User: The target is the DUF1059 domain-containing protein from Salegentibacter.

Target sequence: MKVYHCRDAGFECKLEIHGDDKEEILRLAEIHALKVHGQEPSDQMREDMERLVRNEKHSPADDVKMNQ

Starting nanobody: DVQLVESGGGSVQAGGSLRLSCAASGKTFSDYMYGWFRQAPGKEREGVAAGISIYGVTYYADSVKGRFTVSLDNAENTVYLQMNSLKPEDTALYYCAAVDVDKISIFPYYGYAYWGQGTQVTVSS

Folding the sequences together gives this model.
């Protein structure tokens, strides 16, 4: 499980993107940055965002939480 | 609060098709991410498909890719799930759910705050 926090990119933004696929997290993060923050995608932006994706540790005894 | 009402469930033979609808009301449709979820007896609830209107994106569980299509209709405030090539393993209670677009989970889902009552889908072999 991986997570991207928009606030880690320097925006006053509560957006969190969680998922198993880093490429999809980054794709959505780019769409969000353009549509919400007016930031055009670039190779540099993609590299910066990639460094901000964190792993969430899950032991074999831990299931992904379905907290509503 | 957004209110969600599912319809379109039923019984079909394997290989058949069904189209589920989820009517949303009470709040601005485009402020939410919508997801379809399902729960079979004795199993945990799982995410099936999701869509985010303002980003124009959709997501699918691997088990339904190529067979199921989620779509969002802003004009009718309705989310659809087109289910083709149905299998007995798709038998479940199907739920529509919504969450504010500022907190997104792309499988497994998290934090969906609003839920419909569910509609039963039964696929016989």
């Amino acid at each position: 499980m991986k997570v991207y926090h928009c606030r880690d990119a320097g925006f006053e933004c509560k957006l969190e993107i969680h998922g198993d696929d880093k490429e999809e997290i980054l794709r959505l993060a780019e769409i969000h940055a353009l549509k919400v923050h007016g930031q055009e995608p670039s190779d540099q932006m993609r590299e910066d965002m990639e460094r901000l994706v964190r792993n969430e540790k899950h032991s074999p005894a831990d299931d992904v939480k379905m907290n509503q | 609060d957004v209110q969600l009402v599912e319809s379109g469930g039923g019984s079909v033979q394997a290989g058949g098709s069904l189209r589920l609808s989820c009517a949303a009301s009470g709040k601005t449709f485009s402020d939410y991410m919508y997801g379809w979820f399902r729960q079979a007896p004795g199993k945990e609830r799982e995410g099936v498909a999701a869509g985010i209107s303002i980003y124009g994106v959709t997501y699918y569980a691997d088990s339904v890719k190529g067979r199921f299509t989620v779509s969002l209709d802003n004009a009718e405030n309705t989310v659809y799930l087109q289910m083709n090539s149905l299998k007995p393993e798709d038998t479940a209670l199907y739920y529509c759910a919504a969450v504010d677009v500022d907190k997104i989970s792309i499988f497994p889902y998290y934090g969906y705050a609003y839920w419909g009552q569910g509609t039963q889908v039964t696929v016989s072999s």

Advisor: All structures and binding effects here come from computation, not measurement.

User: Suppose the nanobody carries P108L+Y110E. Is it a poorer binder?

Advisor: No, it is predicted to be better, and becomes the working design. Pro108 only grazes target Met66, whereas Leu108 lies against target Met1, His18 and Gly19. Position 110 stays peripheral. Elsewhere, binder Ile104 gains target Ile17, Ile106 leaves target Leu28, and Tyr59 loses its hydrogen bond to target Glu24. The new packing may help, but neither mutation is isolated.

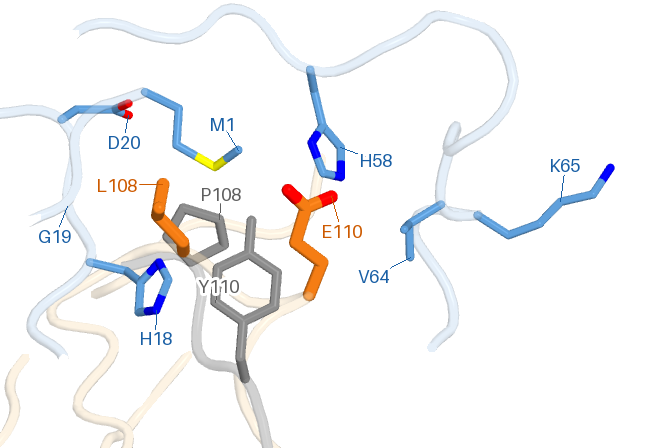
P108L+Y110E near target Met1, His18, Gly19 and His58, with old side chains gray, new ones orange and target residues blue. Throughout, dashed lines are the polar contacts of just the one model drawn; some don't hold up in repeat predictions, and the text doesn't count them.

User: What happens to binding with Y109P+A113D?

Advisor: Predicted binding gets weaker. Neither CDR3 position has a lasting target contact before or after, so contacts don't explain the decline.

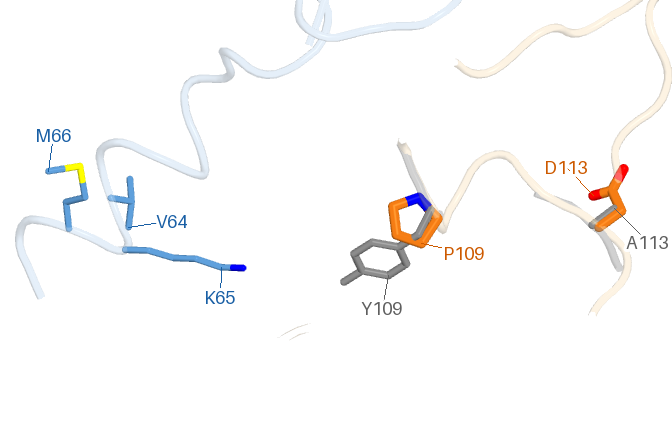
Y109P+A113D with target Val64, Lys65 and Met66.

User: Can you tell me if A113D alone makes a weaker binder?

Advisor: Yes, a weaker one in the prediction, so it is harmful even without Y109P. It still makes no steady target contact; the added charge might disturb the nanobody's own loop.

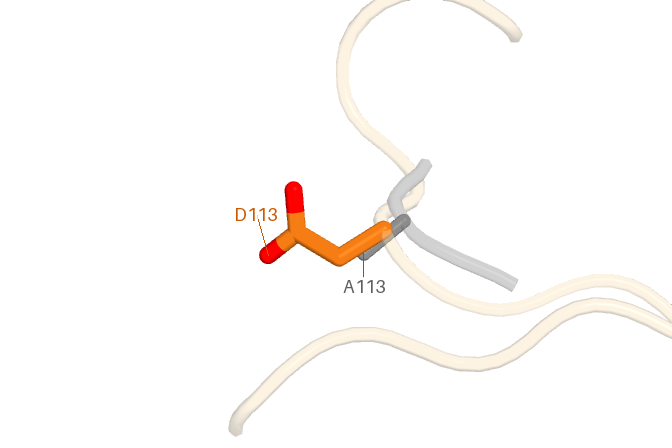
A113D, with no target residue near enough to draw.

User: Briefly: Y55I+V57Y and binding?

Advisor: The pair impairs modelled binding. In CDR2, Tyr55 rests against the target's helical Leu28, Ile31 and His32, hydrogen bonding to His32. Ile55 has no hydroxyl for that bond and meets target Ile31 and Lys35. Val57 only skims the helix, while Tyr57 contacts target Glu24, Arg27 and Leu28 and hydrogen bonds to Glu24. The pose shifts, and the new contacts apparently fail to compensate.

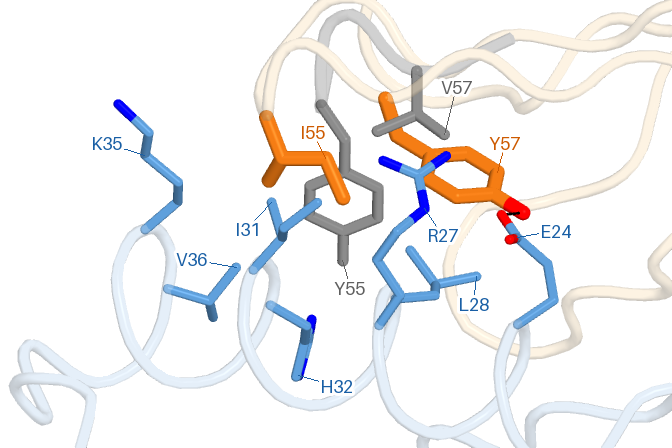
Y55I+V57Y beside target Glu24, Arg27, Leu28, Ile31, His32 and Lys35.

User: Does the T58V mutant still hold onto the target as well?

Advisor: No, it is predicted to hold on far less well. Thr58 merely brushes target Arg27, yet with valine the nanobody cannot be placed reliably. That faint contact doesn't explain so large a loss; perhaps threonine's hydroxyl supports the shape of CDR2.

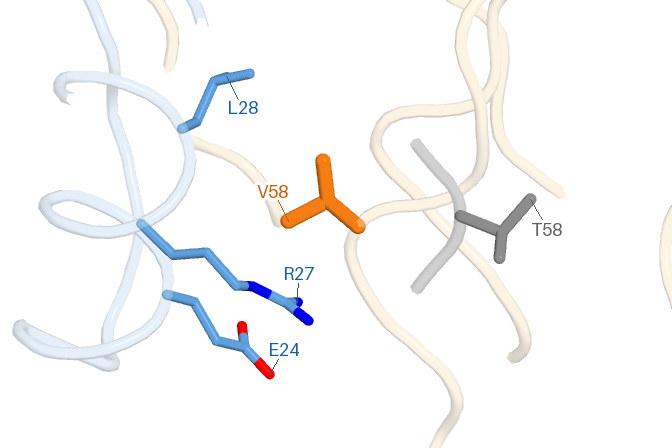
T58V laid onto the working design's pose, near target Glu24, Arg27 and Leu28.

User: True or false: I106L+E110Y makes a weaker binder.

Advisor: True, much weaker by prediction, with no dependable pose. Ile106 fits against target Ile17, Glu24 and Ile25 while its backbone hydrogen bonds to that of target His18. Glu110 hardly reaches target His58. Leucine's different branching may fit poorly, though either mutation could be responsible.

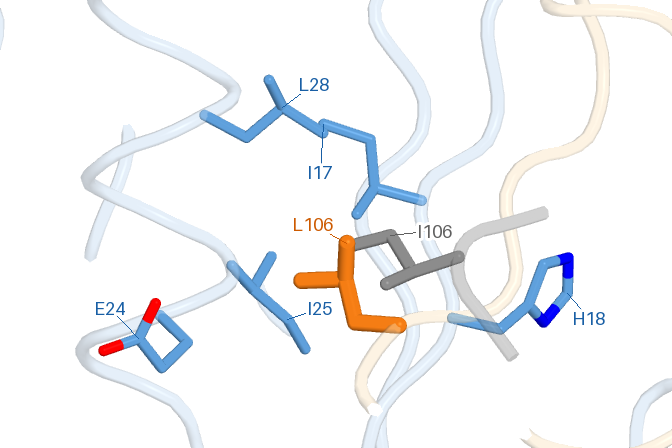
I106L among target Ile17, His18, Glu24, Ile25 and Leu28.

User: Suppose I106V+L108R is present. Is this a poorer binder?

Advisor: Yes, a poorer one, as computed. The shorter Val106 loses isoleucine's packing and backbone bond, just grazing target His18. Arg108 trades leucine's contacts for a salt bridge with target Glu56, and binder Tyr55 leaves target Leu28. The charge pair seemingly cannot replace what is lost.

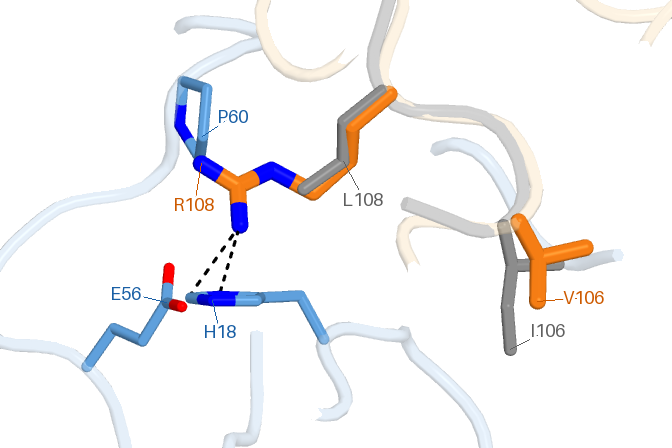
I106V+L108R with target His18, Glu56 and Pro60, the old binder laid onto the new pose.

User: What happens if we go with D102H+I104V?

Advisor: Predicted binding gets far weaker, and the pose is uncertain. In the working design, both positions pair with a target strand through backbone hydrogen bonds, Asp102 with Glu16, and Ile104 with Glu16 and His18. Asp102 also contacts target Lys14, and Ile104 target Leu15, Ile17 and Leu28. Removing an acid beside lysine, trimming a hydrophobic side chain, or both may unsettle this pairing.

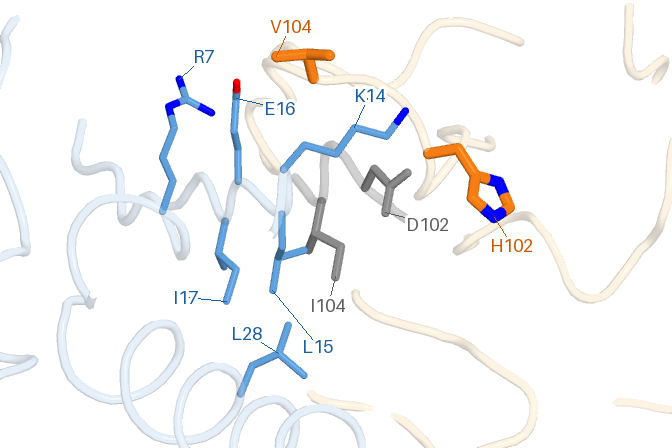
D102H+I104V laid onto the working design's pose, by target Lys14, Leu15, Glu16, Ile17 and Leu28.

User: I wonder whether Y59G+I106F makes a weaker binder.

Advisor: Yes, a far weaker one is predicted, without a trustworthy pose. Glycine removes the ring that leans on target Glu24, while phenylalanine may crowd Ile106's space between the target's strand and helix. Their effects can't be separated.

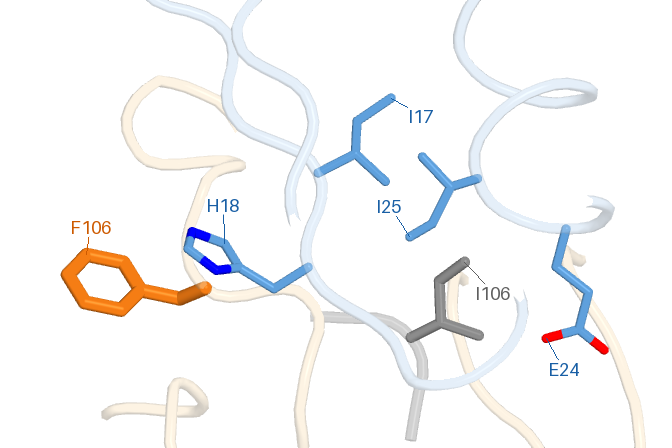
I106F laid onto the working design's pose, amid target Ile17, His18, Glu24 and Ile25.

User: Briefly: L108G and binding?

Advisor: It improves predicted binding and joins the working design. Gly108 gives up leucine's packing against target Met1, His18 and Gly19, keeping only a trace of Met1 contact, and binder Ile106 loses target Ile17. Contacts don't explain the gain, though glycine might relieve loop strain.

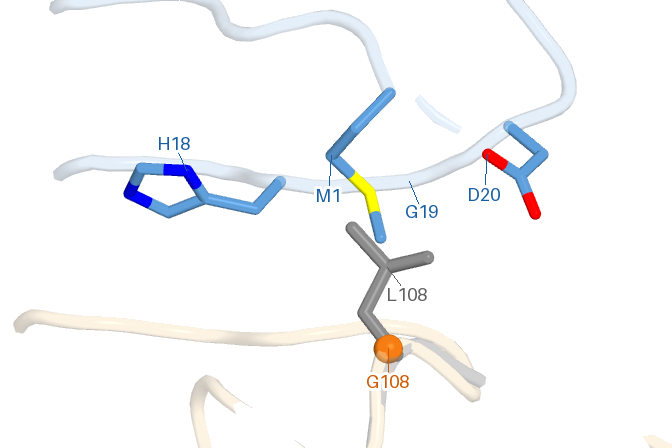
L108G beside target Met1, His18, Gly19 and Asp20.

User: Does the D102R+S105A mutant hold on as well as that?

Advisor: No, far less well in the prediction, and its placement is unresolved. Asp102 has its backbone bond to target Glu16 and sits against target Lys14, while Ser105 scarcely meets target His18. Arginine could be repelled by the lysine, but it isn't tested alone.

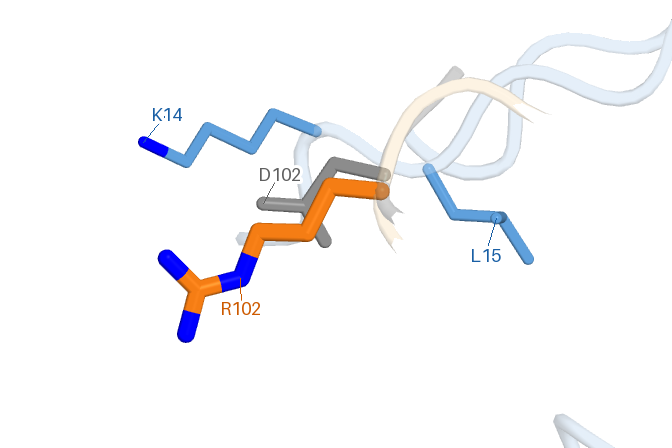
D102R laid onto the working design's pose, next to target Lys14 and Leu15.

User: True or false: Y55F weakens the binder.

Advisor: True, predicted binding becomes much weaker, and no reliable pose emerges. Phenylalanine keeps the ring that tyrosine sets against target Leu28, Ile31 and His32, but lacks the hydroxyl. This suggests that the hydrogen bond to His32 matters greatly.

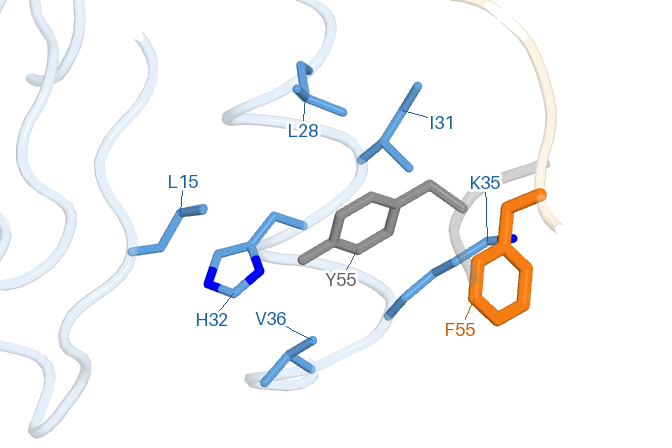
Y55F laid onto the working design's pose, facing target Leu28, Ile31 and His32.

User: Suppose we add S53L+K103R. Does the binder become poorer?

Advisor: No, it is computed to be better, and both mutations are carried forward. Lys103 only brushes target Glu16, whereas Arg103 forms a salt bridge with it, plausibly helped by its broad guanidinium group. Position 53 has no stable target contact either way, although an indirect contribution remains possible.

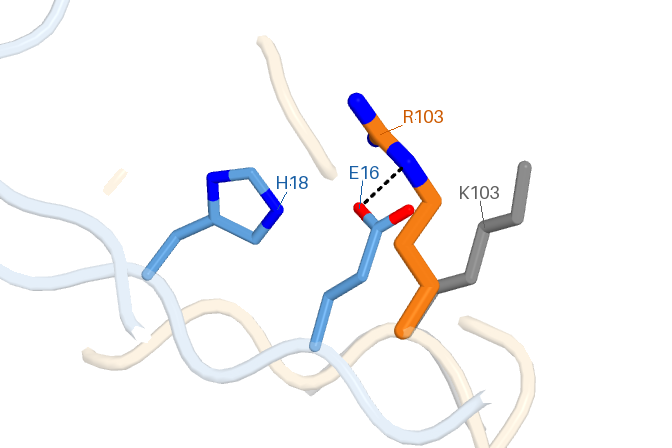
K103R with target Glu16 and His18.

User: What happens to binding with I106Q+G108P?

Advisor: It is expected to get far weaker, with no convincing pose. Ile106 contacts target Glu24 and bonds to the backbone of target His18, while Gly108 grazes target Met1. Glutamine brings a polar group into a largely hydrophobic spot and proline restricts the backbone; either could disrupt the fit.

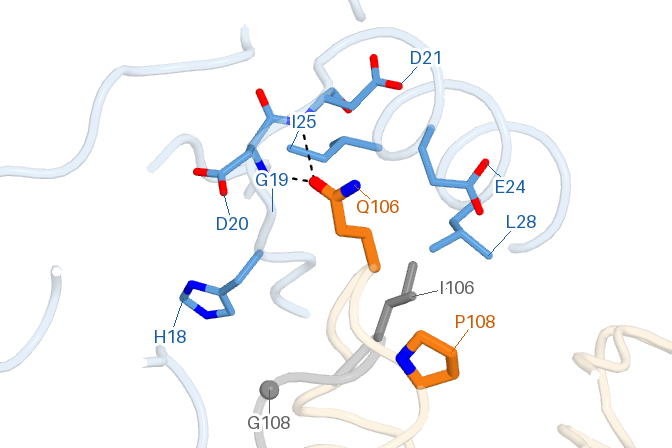
I106Q+G108P near target His18, Gly19, Glu24 and Ile25.

User: Can you tell me if Y55F weakens the current working design?

Advisor: Yes, the predicted loss is again large and the pose uncertain. Tyr55 makes the same helix contacts and hydrogen bond to target His32 here, and S53L+K103R apparently cannot make up for removing its hydroxyl.

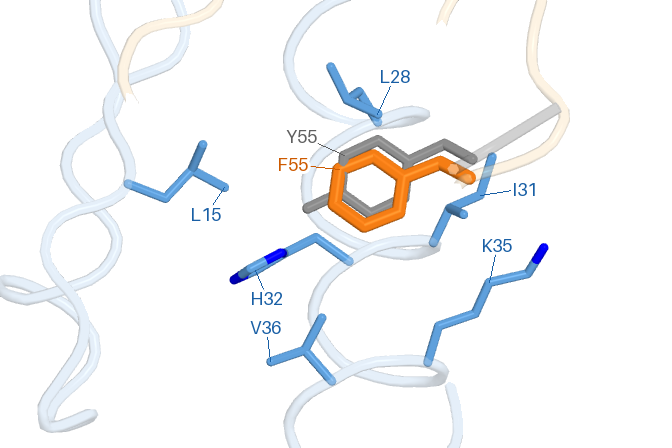
Y55F with target Leu28, Ile31 and His32.

User: Briefly: D102A+G108S and binding?

Advisor: They impair it severely in the model. Yet Ala102 keeps the backbone bond to target Glu16, and Ser108 touches target Met1 more fully than glycine does. These contacts don't account for the drop, though losing the negative charge near target Lys14 might contribute.

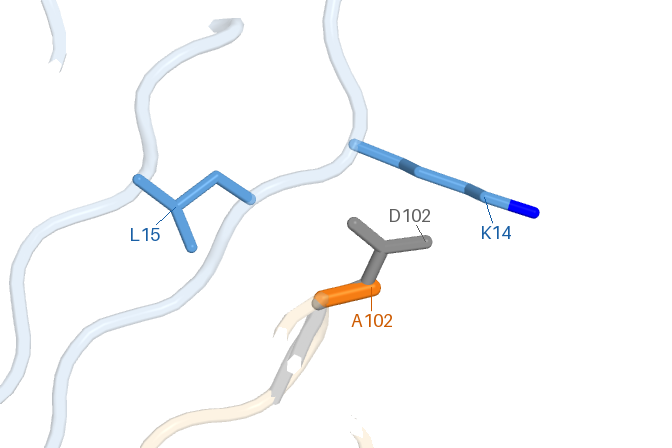
D102A beside target Lys14 and Leu15.

User: Does the S105H+F107L+G108L+Y109P mutant still hold on as well?

Advisor: Yes, and even better by prediction, so it becomes the working design. His105 rests against target His18, which serine hardly reaches. Leu108 again covers target Met1, His18 and Gly19, and binder Ile106 regains target Ile17. Positions 107 and 109 lack steady target contacts before and after. Fuller packing around His18 is a plausible cause, but no single mutation can take the credit.

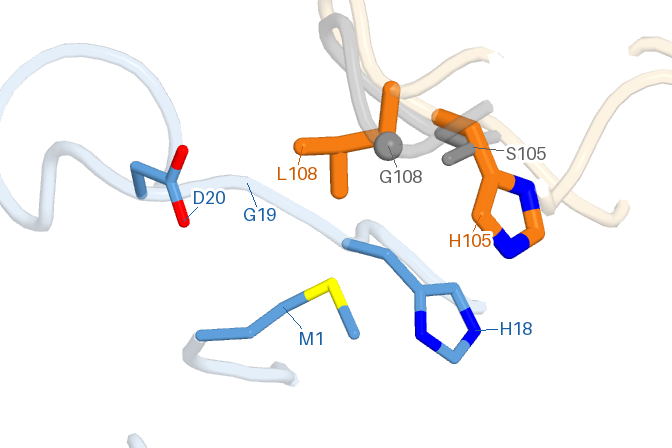
S105H+G108L with target Met1, His18, Gly19 and Asp20.

User: True or false: Y55F+H105A makes a weaker binder.

Advisor: True, it is predicted to be far weaker. Phe55 retains target Leu28, Ile31 and His32 and adds Val36, but loses the hydrogen bond. Ala105 gives up most of the contact with target His18. Both may contribute, though Y55F alone is damaging in earlier designs.

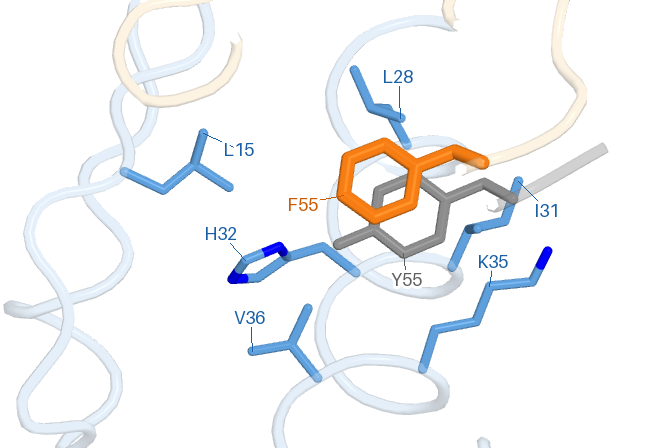
Y55F against target Leu28, Ile31, His32 and Val36.

User: Which design is best overall?

Advisor: The one carrying S53L+K103R+S105H+F107L+P108L+Y109P+Y110E. It is predicted to bind far better than the starting nanobody, with a confidently modelled interface.

Final sequence: DVQLVESGGGSVQAGGSLRLSCAASGKTFSDYMYGWFRQAPGKEREGVAAGILIYGVTYYADSVKGRFTVSLDNAENTVYLQMNSLKPEDTALYYCAAVDVDRIHILLPEGYAYWGQGTQVTVSS

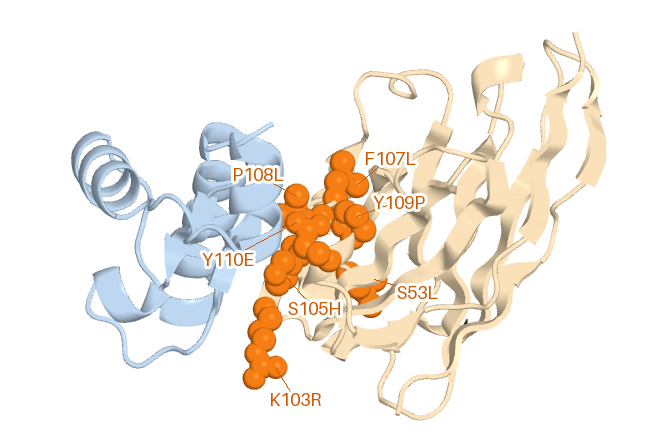
The final complex, with the target pale blue, the binder pale orange and side chains that differ from the start as orange spheres.

User: What does this target want from a binder?

Advisor: The predictions favor a CDR3 whose backbone pairs with target Glu16 and His18 through binder positions 102, 104 and 106. They favor aspartate at 102, beside target Lys14, and isoleucines at 104 and 106, between strand and helix. Every mutant replacing one of these fares worse, although each carries a second mutation. On the target helix, binder Ile52 meets Leu28, Tyr59 meets Glu24, and Tyr55 supplies both a ring and a hydroxyl for His32.

Around that core, binder Arg103 and His105 appear in improved combinations, and position 108 accepts leucine or glycine. The predictions argue against removing Tyr55's hydroxyl, changing the size, branching or polarity of Ile106, and introducing T58V or A113D, which hurt despite little or no target contact.